# Mutations in a minibinder against the putative Nudix hydrolase NudL

The binder covers a surface of NudL, a putative Nudix hydrolase from Alphaproteobacteria, where strands bearing aromatic, aliphatic and charged side chains meet several loops. The binder has 94 residues and three helices. All structures and binding outcomes here are computed from modeled complexes, not measured.

Target sequence: MTWSKGSVLKKLAAHNDYPRHDANRNDKSISTKKHFVPSQKRSNKSLIPAAVLVPLVNRKDEITVLLTKRTDHLNNHAGQISFPGGQMDQNDRSPEHTALRETEEEIGLTGQLVEVVDHLNDYVVGTGFLVSPIIGFIEPPFLLNPHENEVAEVFEAPLYFITHPDNFEHHTRKINRIERSFVAIQWNDRLIWGATAGILRDLSHRLWSDVQ

Starting binder: RSREEIRRELSEIILRQIKAQAAELRRELEEKLEAYRRGEVTREEIDDFIDRIKYMIEDMIDRALMLDDELFEEADRLIGEMIRALNEFIDAVQ

The predicted pose of the binder on its target:
Amino acid sequence: MTWSKGSVLKKLAAHNDYPRHDANRNDKSISTKKHFVPSQKRSNKSLIPAAVLVPLVNRKDEITVLLTKRTDHLNNHAGQISFPGGQMDQNDRSPEHTALRETEEEIGLTGQLVEVVDHLNDYVVGTGFLVSPIIGFIEPPFLLNPHENEVAEVFEAPLYFITHPDNFEHHTRKINRIERSFVAIQWNDRLIWGATAGILRDLSHRLWSDVQ
Amino acid sequence: RSREEIRRELSEIILRQIKAQAAELRRELEEKLEAYRRGEVTREEIDDFIDRIKYMIEDMIDRALMLDDELFEEADRLIGEMIRALNEFIDAVQ
């Protein structure tokens, strides 16, 4: 069994609207006079707004997801597999605009080729960003122009595989006496983890809900 | 390449990044404390700095979760040292 554009749209429409982040609120309620204790879950206070595109490619026989691999010379996240996207800037009208602008900059995919159809819950990343995932469909054929200095590779992974509930590895670890959980997906020689895997887990919940 | 080779290579990269980040964090804490003692930074700048270091440590924690067990123990120790260093800084700038 594989997903079609129609079946994806039907599953996405069956779910309630997700809340948007409050991009115009800078909340400094985190106390800087008390000792830091790492949290078991992330807070969205004082977060910088960002957005990513979840790019669903409507191939003849399946839906795929466009993903990037960052170059090795980038500092903290070299080689990480991620959705195209970035920080919201002052000229962006919405997280959707951010996602499309950053995608065009990173891989040359013009926003005119992207049909935005939905969004997922905002996702907090450890670098202090609140990421809005924007779901868009892309119809082949299209041309890409990856930014050589930032993107080592652009590839497509089958939506069926990387959202299938059985393909998520679930891990729990204790670090400095705080329990943390994470997910990862291995597809061929590609390990998807971190925020990308978390967002794919959220997409998995939307697509595979009520599957027996 | 095997799944285990991919995971080992990732673990080595992540640990190297955490070590470099911890060294830079120590330098930043020392430099900011000196600037504070010389009266060269506002309280708002100190508060923003503390928040940024908290996020850096949370990012280290998230990346450390992917490490092999042996390398995880080293990262856990380094992260504990960074938490203590930040808390000493917080005490010093009360």

Each variant mutates the baseline, the best design so far, and is compared with it. Simultaneous mutations share one outcome, so their individual effects are uncertain.

## D48E and A64F

For the D48E, A64F variant, the predicted result is a loss in binding relative to the baseline. In binder helix 2, Phe64 reaches target Ile175, but Glu48 drops the aspartate's salt bridge to target Lys28. Binder Arg7 also loses its hydrogen bond to target Gln186. The added nonpolar contact apparently does not offset these losses.

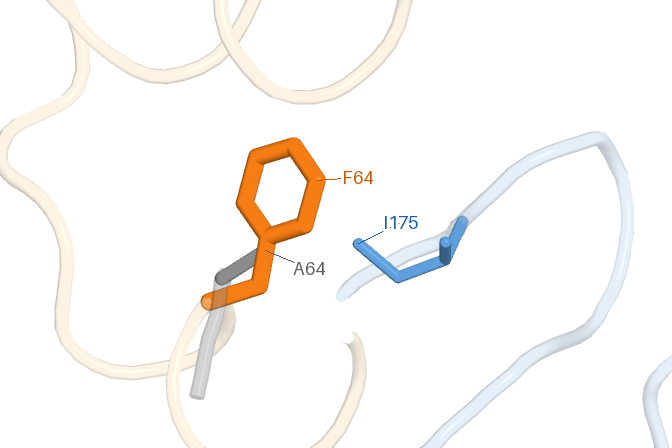
A64F beside target Ile175, with the old side chain gray, the new one orange and target residues blue. The close-ups each come from a single predicted structure, whose polar contacts are dashed; the text counts only contacts that most of the models share.

## K54F and M66I

Versus the baseline, K54F with M66I is predicted to bind better, and both mutations carry forward. In helix 2, Phe54 gives up a hydrogen bond to the target Ser31 backbone and lies against target Phe36, Val37 and Arg42, surfaces that may suit an aromatic ring. Ile66 keeps methionine's hydrophobic partners, target Phe182, Leu191 and Trp193. Binder Asp59 gains a hydrogen bond to target His77.

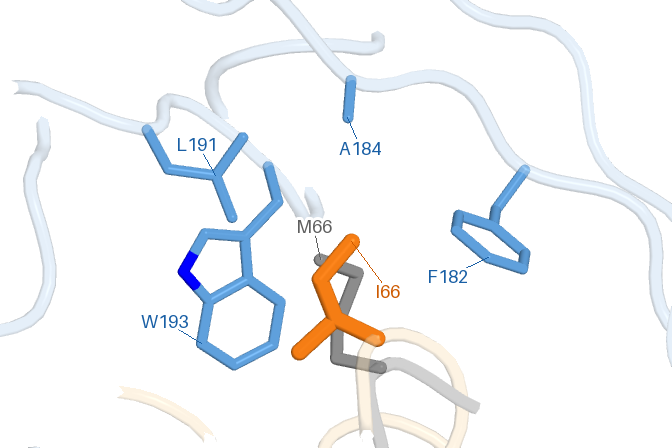
M66I among target Phe182, Ala184, Leu191 and Trp193.

## L65Y, D69Y and N87F

If L65Y, D69Y and N87F are made, the binder is expected to bind worse. Tyr65 adds hydrogen bonds to the target backbone at Val183 and Gly194, but neither new ring in helix 3 finds a stable partner. The salt bridges from binder Asp69 to target Arg173 and binder Asp62 to target Arg180 disappear, which may outweigh the additions.

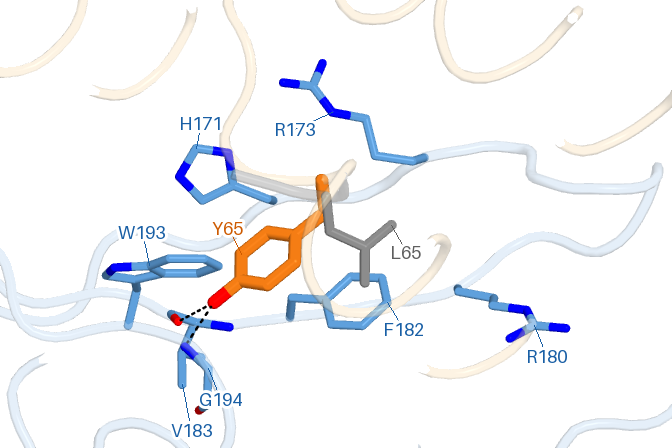
L65Y with target His171, Arg173, Phe182, Val183, Trp193 and Gly194.

## I66L and D76Y

Given I66L and D76Y, the binder is predicted to bind far worse. The model cannot place it reliably, so the new contacts are unknown. The mutations reshape a side chain on the target's hydrophobic patch and remove the helix 3 aspartate that hydrogen-bonds to target Asn176. Either could be responsible.

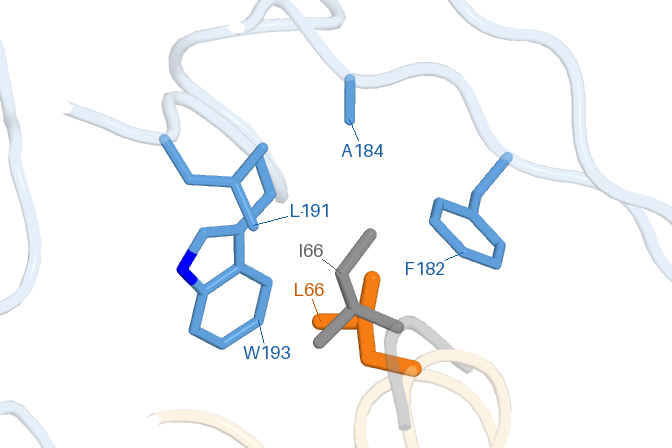
I66L with target Phe182, Ala184, Leu191 and Trp193.

## I66Q, F72L and I90V

Modeled binding of the I66Q, F72L, I90V variant falls below the baseline. Gln66 puts a polar amide on the hydrophobic patch and loses target Leu191. In helix 3, Leu72 keeps target Ile175 but loses Arg173. Val90 gains contact with target Lys34 and His35, apparently too little to compensate.

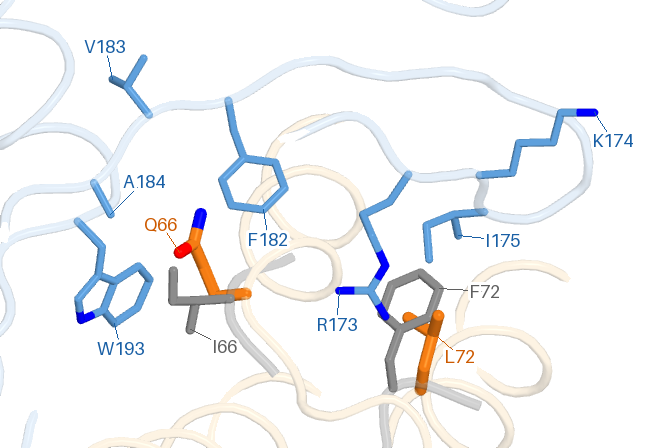
I66Q and F72L near target Arg173, Ile175, Phe182 and Trp193.

## F72Y and I83F

Against the baseline, F72Y with I83F binds worse in the prediction. Tyr72 adds hydrogen bonds to the target backbone at Lys174 and Ile175. However, Phe83 in helix 3 loses isoleucine's contact with target Phe36, and binder Asp62 loses its salt bridge to target Arg180. The larger side chains may disturb the surrounding fit.

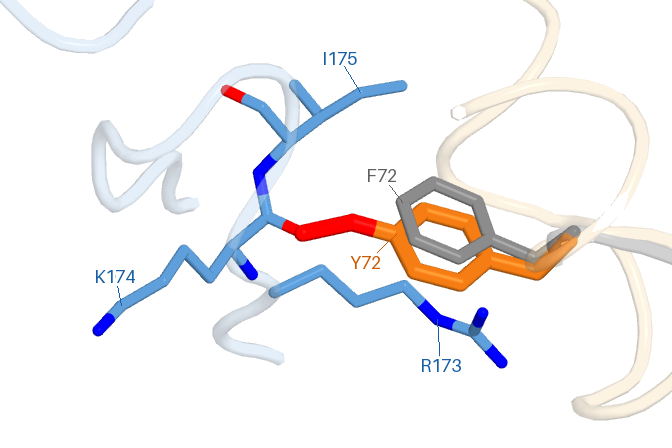
F72Y beside target Arg173, Lys174 and Ile175.

## D59N and I66V

With D59N and I66V, binding is predicted to weaken. Neutral Asn59 in helix 2 stays against target Thr127 but lacks the hydrogen bond to His77, and the shorter Val66 no longer reaches target Leu191. Both losses plausibly contribute.

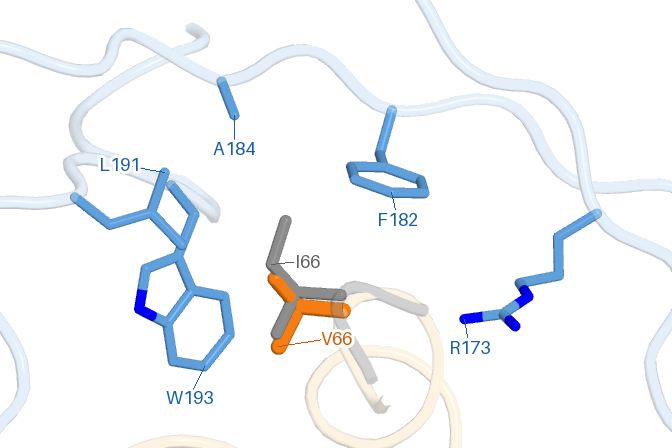
I66V with target Phe182, Ala184, Leu191 and Trp193.

## I61F and L67E

A binder given I61F and L67E is predicted to bind worse. Phe61 extends its contacts from target Arg180 to Phe36 and Ile175, but Glu67, in the loop after helix 2, sits near the similarly charged target Glu169. The binder shifts, and its Asp59 loses the bond to target His77. Repulsion or added bulk could explain the movement.

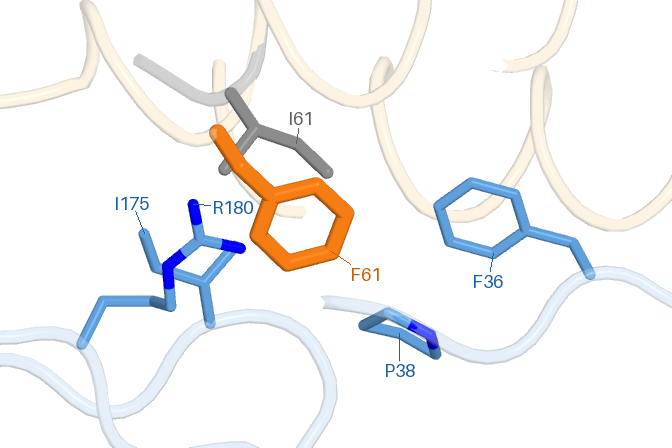
I61F among target Phe36, Pro38, Ile175 and Arg180.

## Q17N, I66M and D76E

The computed result for Q17N, I66M and D76E is a loss against the baseline. The shorter Asn17 in helix 1 only grazes target Asn76, and the restored Met66 misses target Leu191. Glu76 retains only part of the hydrogen bonding to target Asn176, suggesting that length matters here as well as charge.

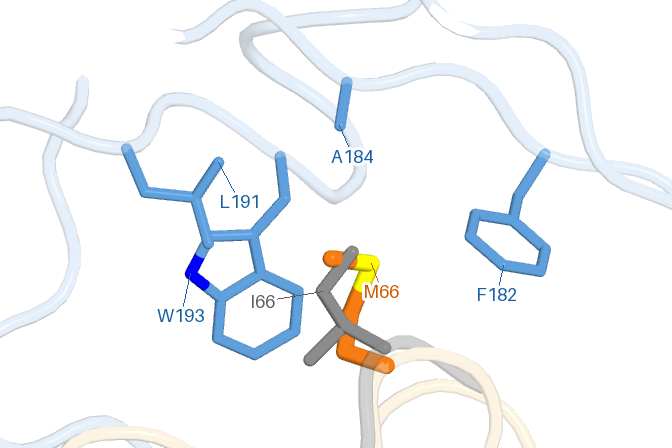
I66M with target Phe182, Ala184, Leu191 and Trp193.

## Y55N and R63Q

Relative to the baseline, Y55N with R63Q is predicted to bind better, and both helix 2 mutations are kept. Asn55 retains target Thr127 but loses Gly128. Gln63 stays against target His77 and Trp193 while giving up a hydrogen bond to the Asn76 backbone. Binder Gln17 now bonds to the target His77 backbone. The mutated residues' own contacts shrink, so they do not explain the gain.

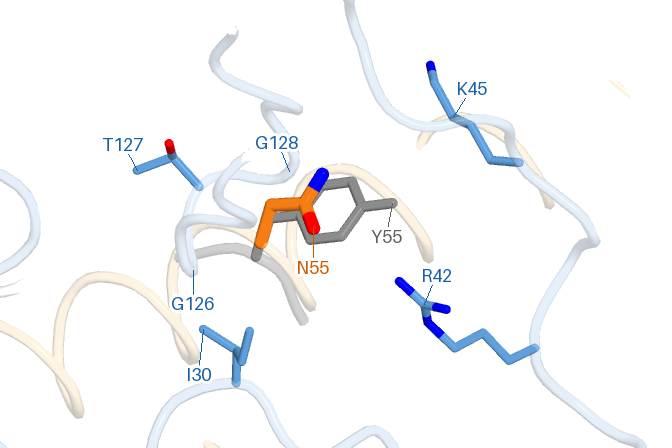
Y55N near target Arg42, Gly126, Thr127 and Gly128.

## R7L, I13L and Q17D

If R7L, I13L and Q17D are made, predicted binding improves, and all three helix 1 mutations join the baseline. Leu13 settles against target Asp72, and Asp17 hydrogen-bonds to the target backbone at Ala78 as well as His77. A short carboxylate is well suited to backbone NH groups, which may help here. Leu7 forfeits a salt bridge to target Glu169, while binder Arg3 gains a hydrogen bond to target Gln186.

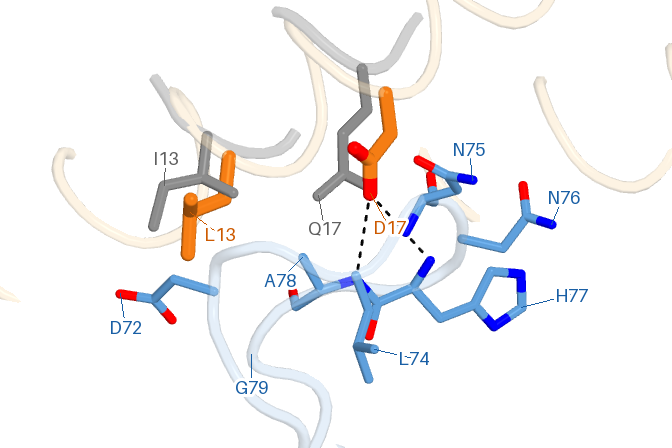
Q17D and I13L beside target Asp72, Asn76, His77 and Ala78.

## D62L, L67D and G80L

With D62L, L67D and G80L, the binder is expected to bind far worse, and modeling yields no dependable arrangement. Leu62 cannot form the salt bridge to target Arg180. Asp67 charges a loop position whose backbone bonded to target Arg173, and Leu80 adds bulk near target Asn176. Any of these could destabilize the complex.

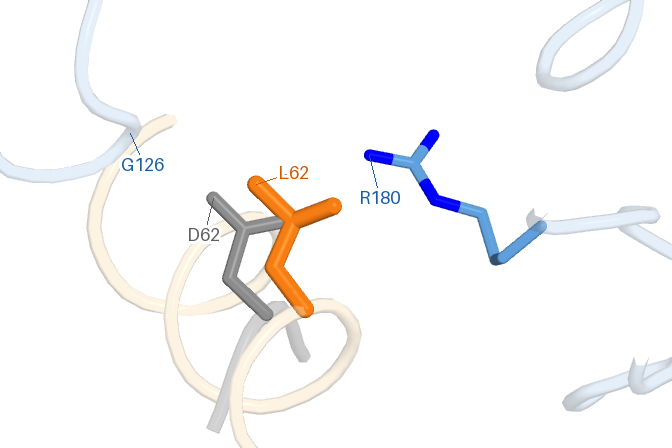
D62L with target Gly126 and Arg180.

## I14W and Q63V

For I14W with Q63V, the prediction is a loss in binding. Trp14 in helix 1 keeps target Trp193, reaches His77 and bonds to the Ala78 backbone, whereas Val63 loses target His77. Binder Leu10 loses target Trp193, and binder Asp17 loses its bond to target His77, so the large indole may displace useful neighbors.

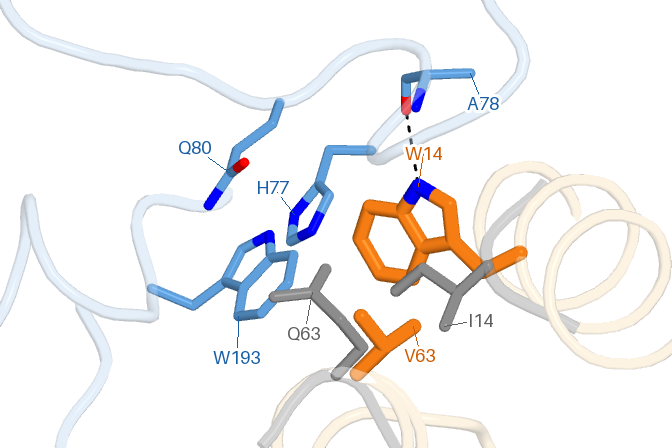
Q63V and I14W near target His77, Ala78, Gln80 and Trp193.

## L65Q and F72Q

Versus the baseline, L65Q with F72Q is predicted to bind worse. Gln65 remains against target Arg180 and Phe182 and reaches Ile175, but the backbone hydrogen bond to Arg173 is lost. Gln72 bonds to target Arg173 in place of the ring's contacts with Arg173 and Ile175. Amides probably cover this partly nonpolar surface less well.

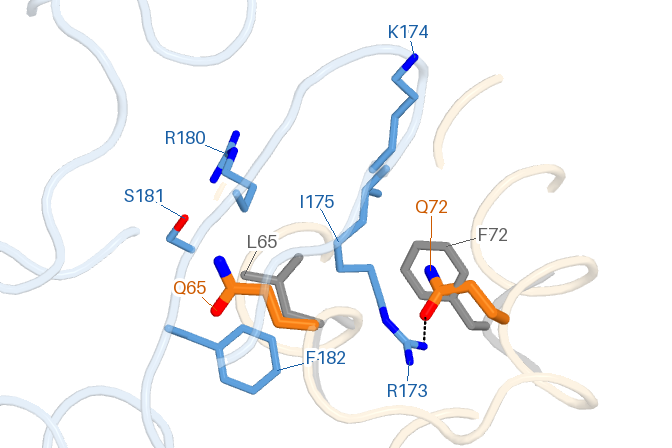
L65Q and F72Q with target Arg173, Ile175, Arg180 and Phe182.

## I6R and D91E

If I6R and D91E are made, the binder is expected to bind about equally well, and the baseline stands. Arg6 in helix 1 adds a hydrogen bond to the target Asp189 backbone, while Glu91 in helix 3 loses one to target His35. The effects may cancel, or both may be small.

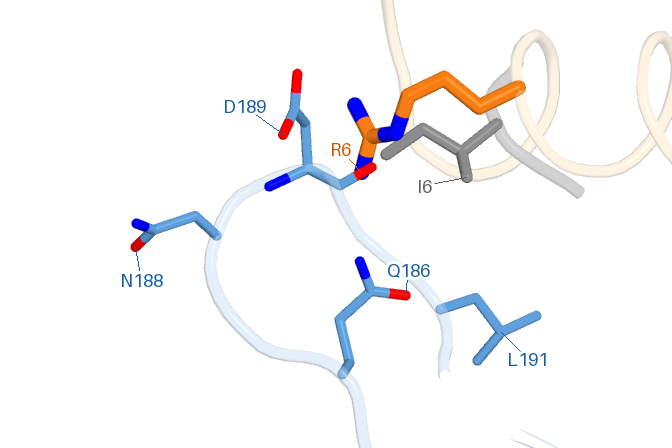
I6R near target Gln186, Asn188, Asp189 and Leu191.

## E58Q and D68P

Given E58Q and D68P, the binder is predicted to bind much as before, and neither mutation is kept. Gln58 replaces the salt bridge to target Arg180 with a hydrogen bond, loses target Phe36 and bonds to the Pro38 backbone. Loop residue 68 of the binder hardly meets target Arg173 in either form. Hydrogen bonding may therefore suffice at binder position 58.

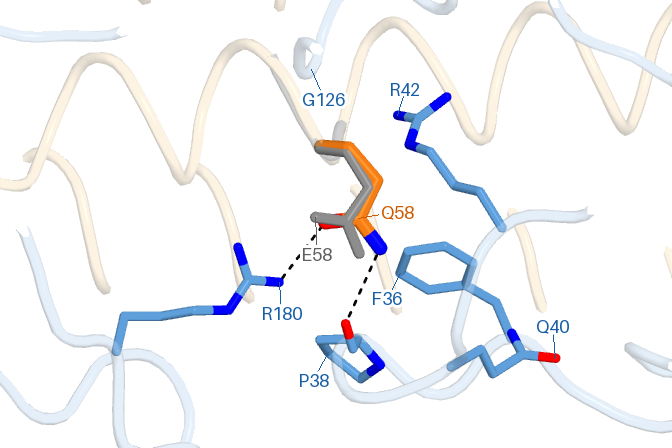
E58Q with target Phe36, Pro38, Arg42, Gly126 and Arg180.

## What the predictions favor

The best design carries R7L, I13L, Q17D, K54F, Y55N, R63Q and M66I. It is predicted to bind far better than the starting binder, with a confidently modeled interface.

Final binder: RSREEILRELSELILRDIKAQAAELRRELEEKLEAYRRGEVTREEIDDFIDRIFNMIEDMIDQALILDDELFEEADRLIGEMIRALNEFIDAVQ

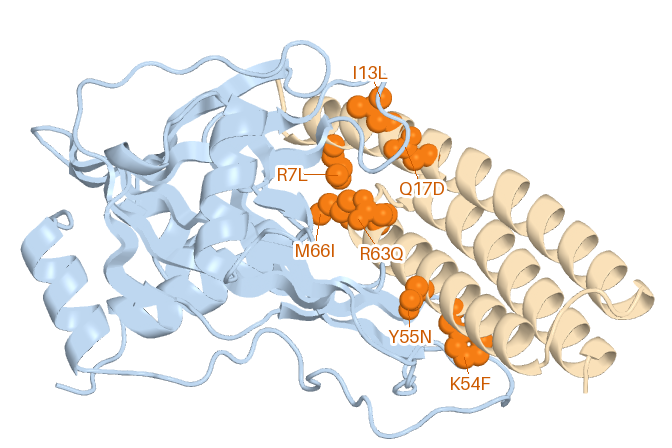
The final complex, with the target pale blue, the binder pale orange and side chains that differ from the start as orange spheres.

The predictions favor aliphatic side chains at binder positions 10, 14, 65 and 66, covering target Phe182, Leu191 and Trp193. Every variant replacing Ile66 is predicted to fare worse, although each carries other mutations. Binder Phe54, Ile57, Ile61 and Ile83 supply nonpolar cover for target Phe36, and binder Phe72 does so for target Arg173 and Ile175.

Around these patches, the favored design uses aspartates: binder Asp17 for the target His77–Ala78 backbone, Asp59 for target His77, Asp62 for target Arg180, Asp69 for target Arg173 and Asp76 for target Asn176. Binder positions 6, 58, 68 and 91 appear more tolerant.

With the caveat that no mutation is tested alone, the predictions argue against acids at binder position 67, amides at 65, 66 and 72, and larger rings that add contacts at the expense of existing ones.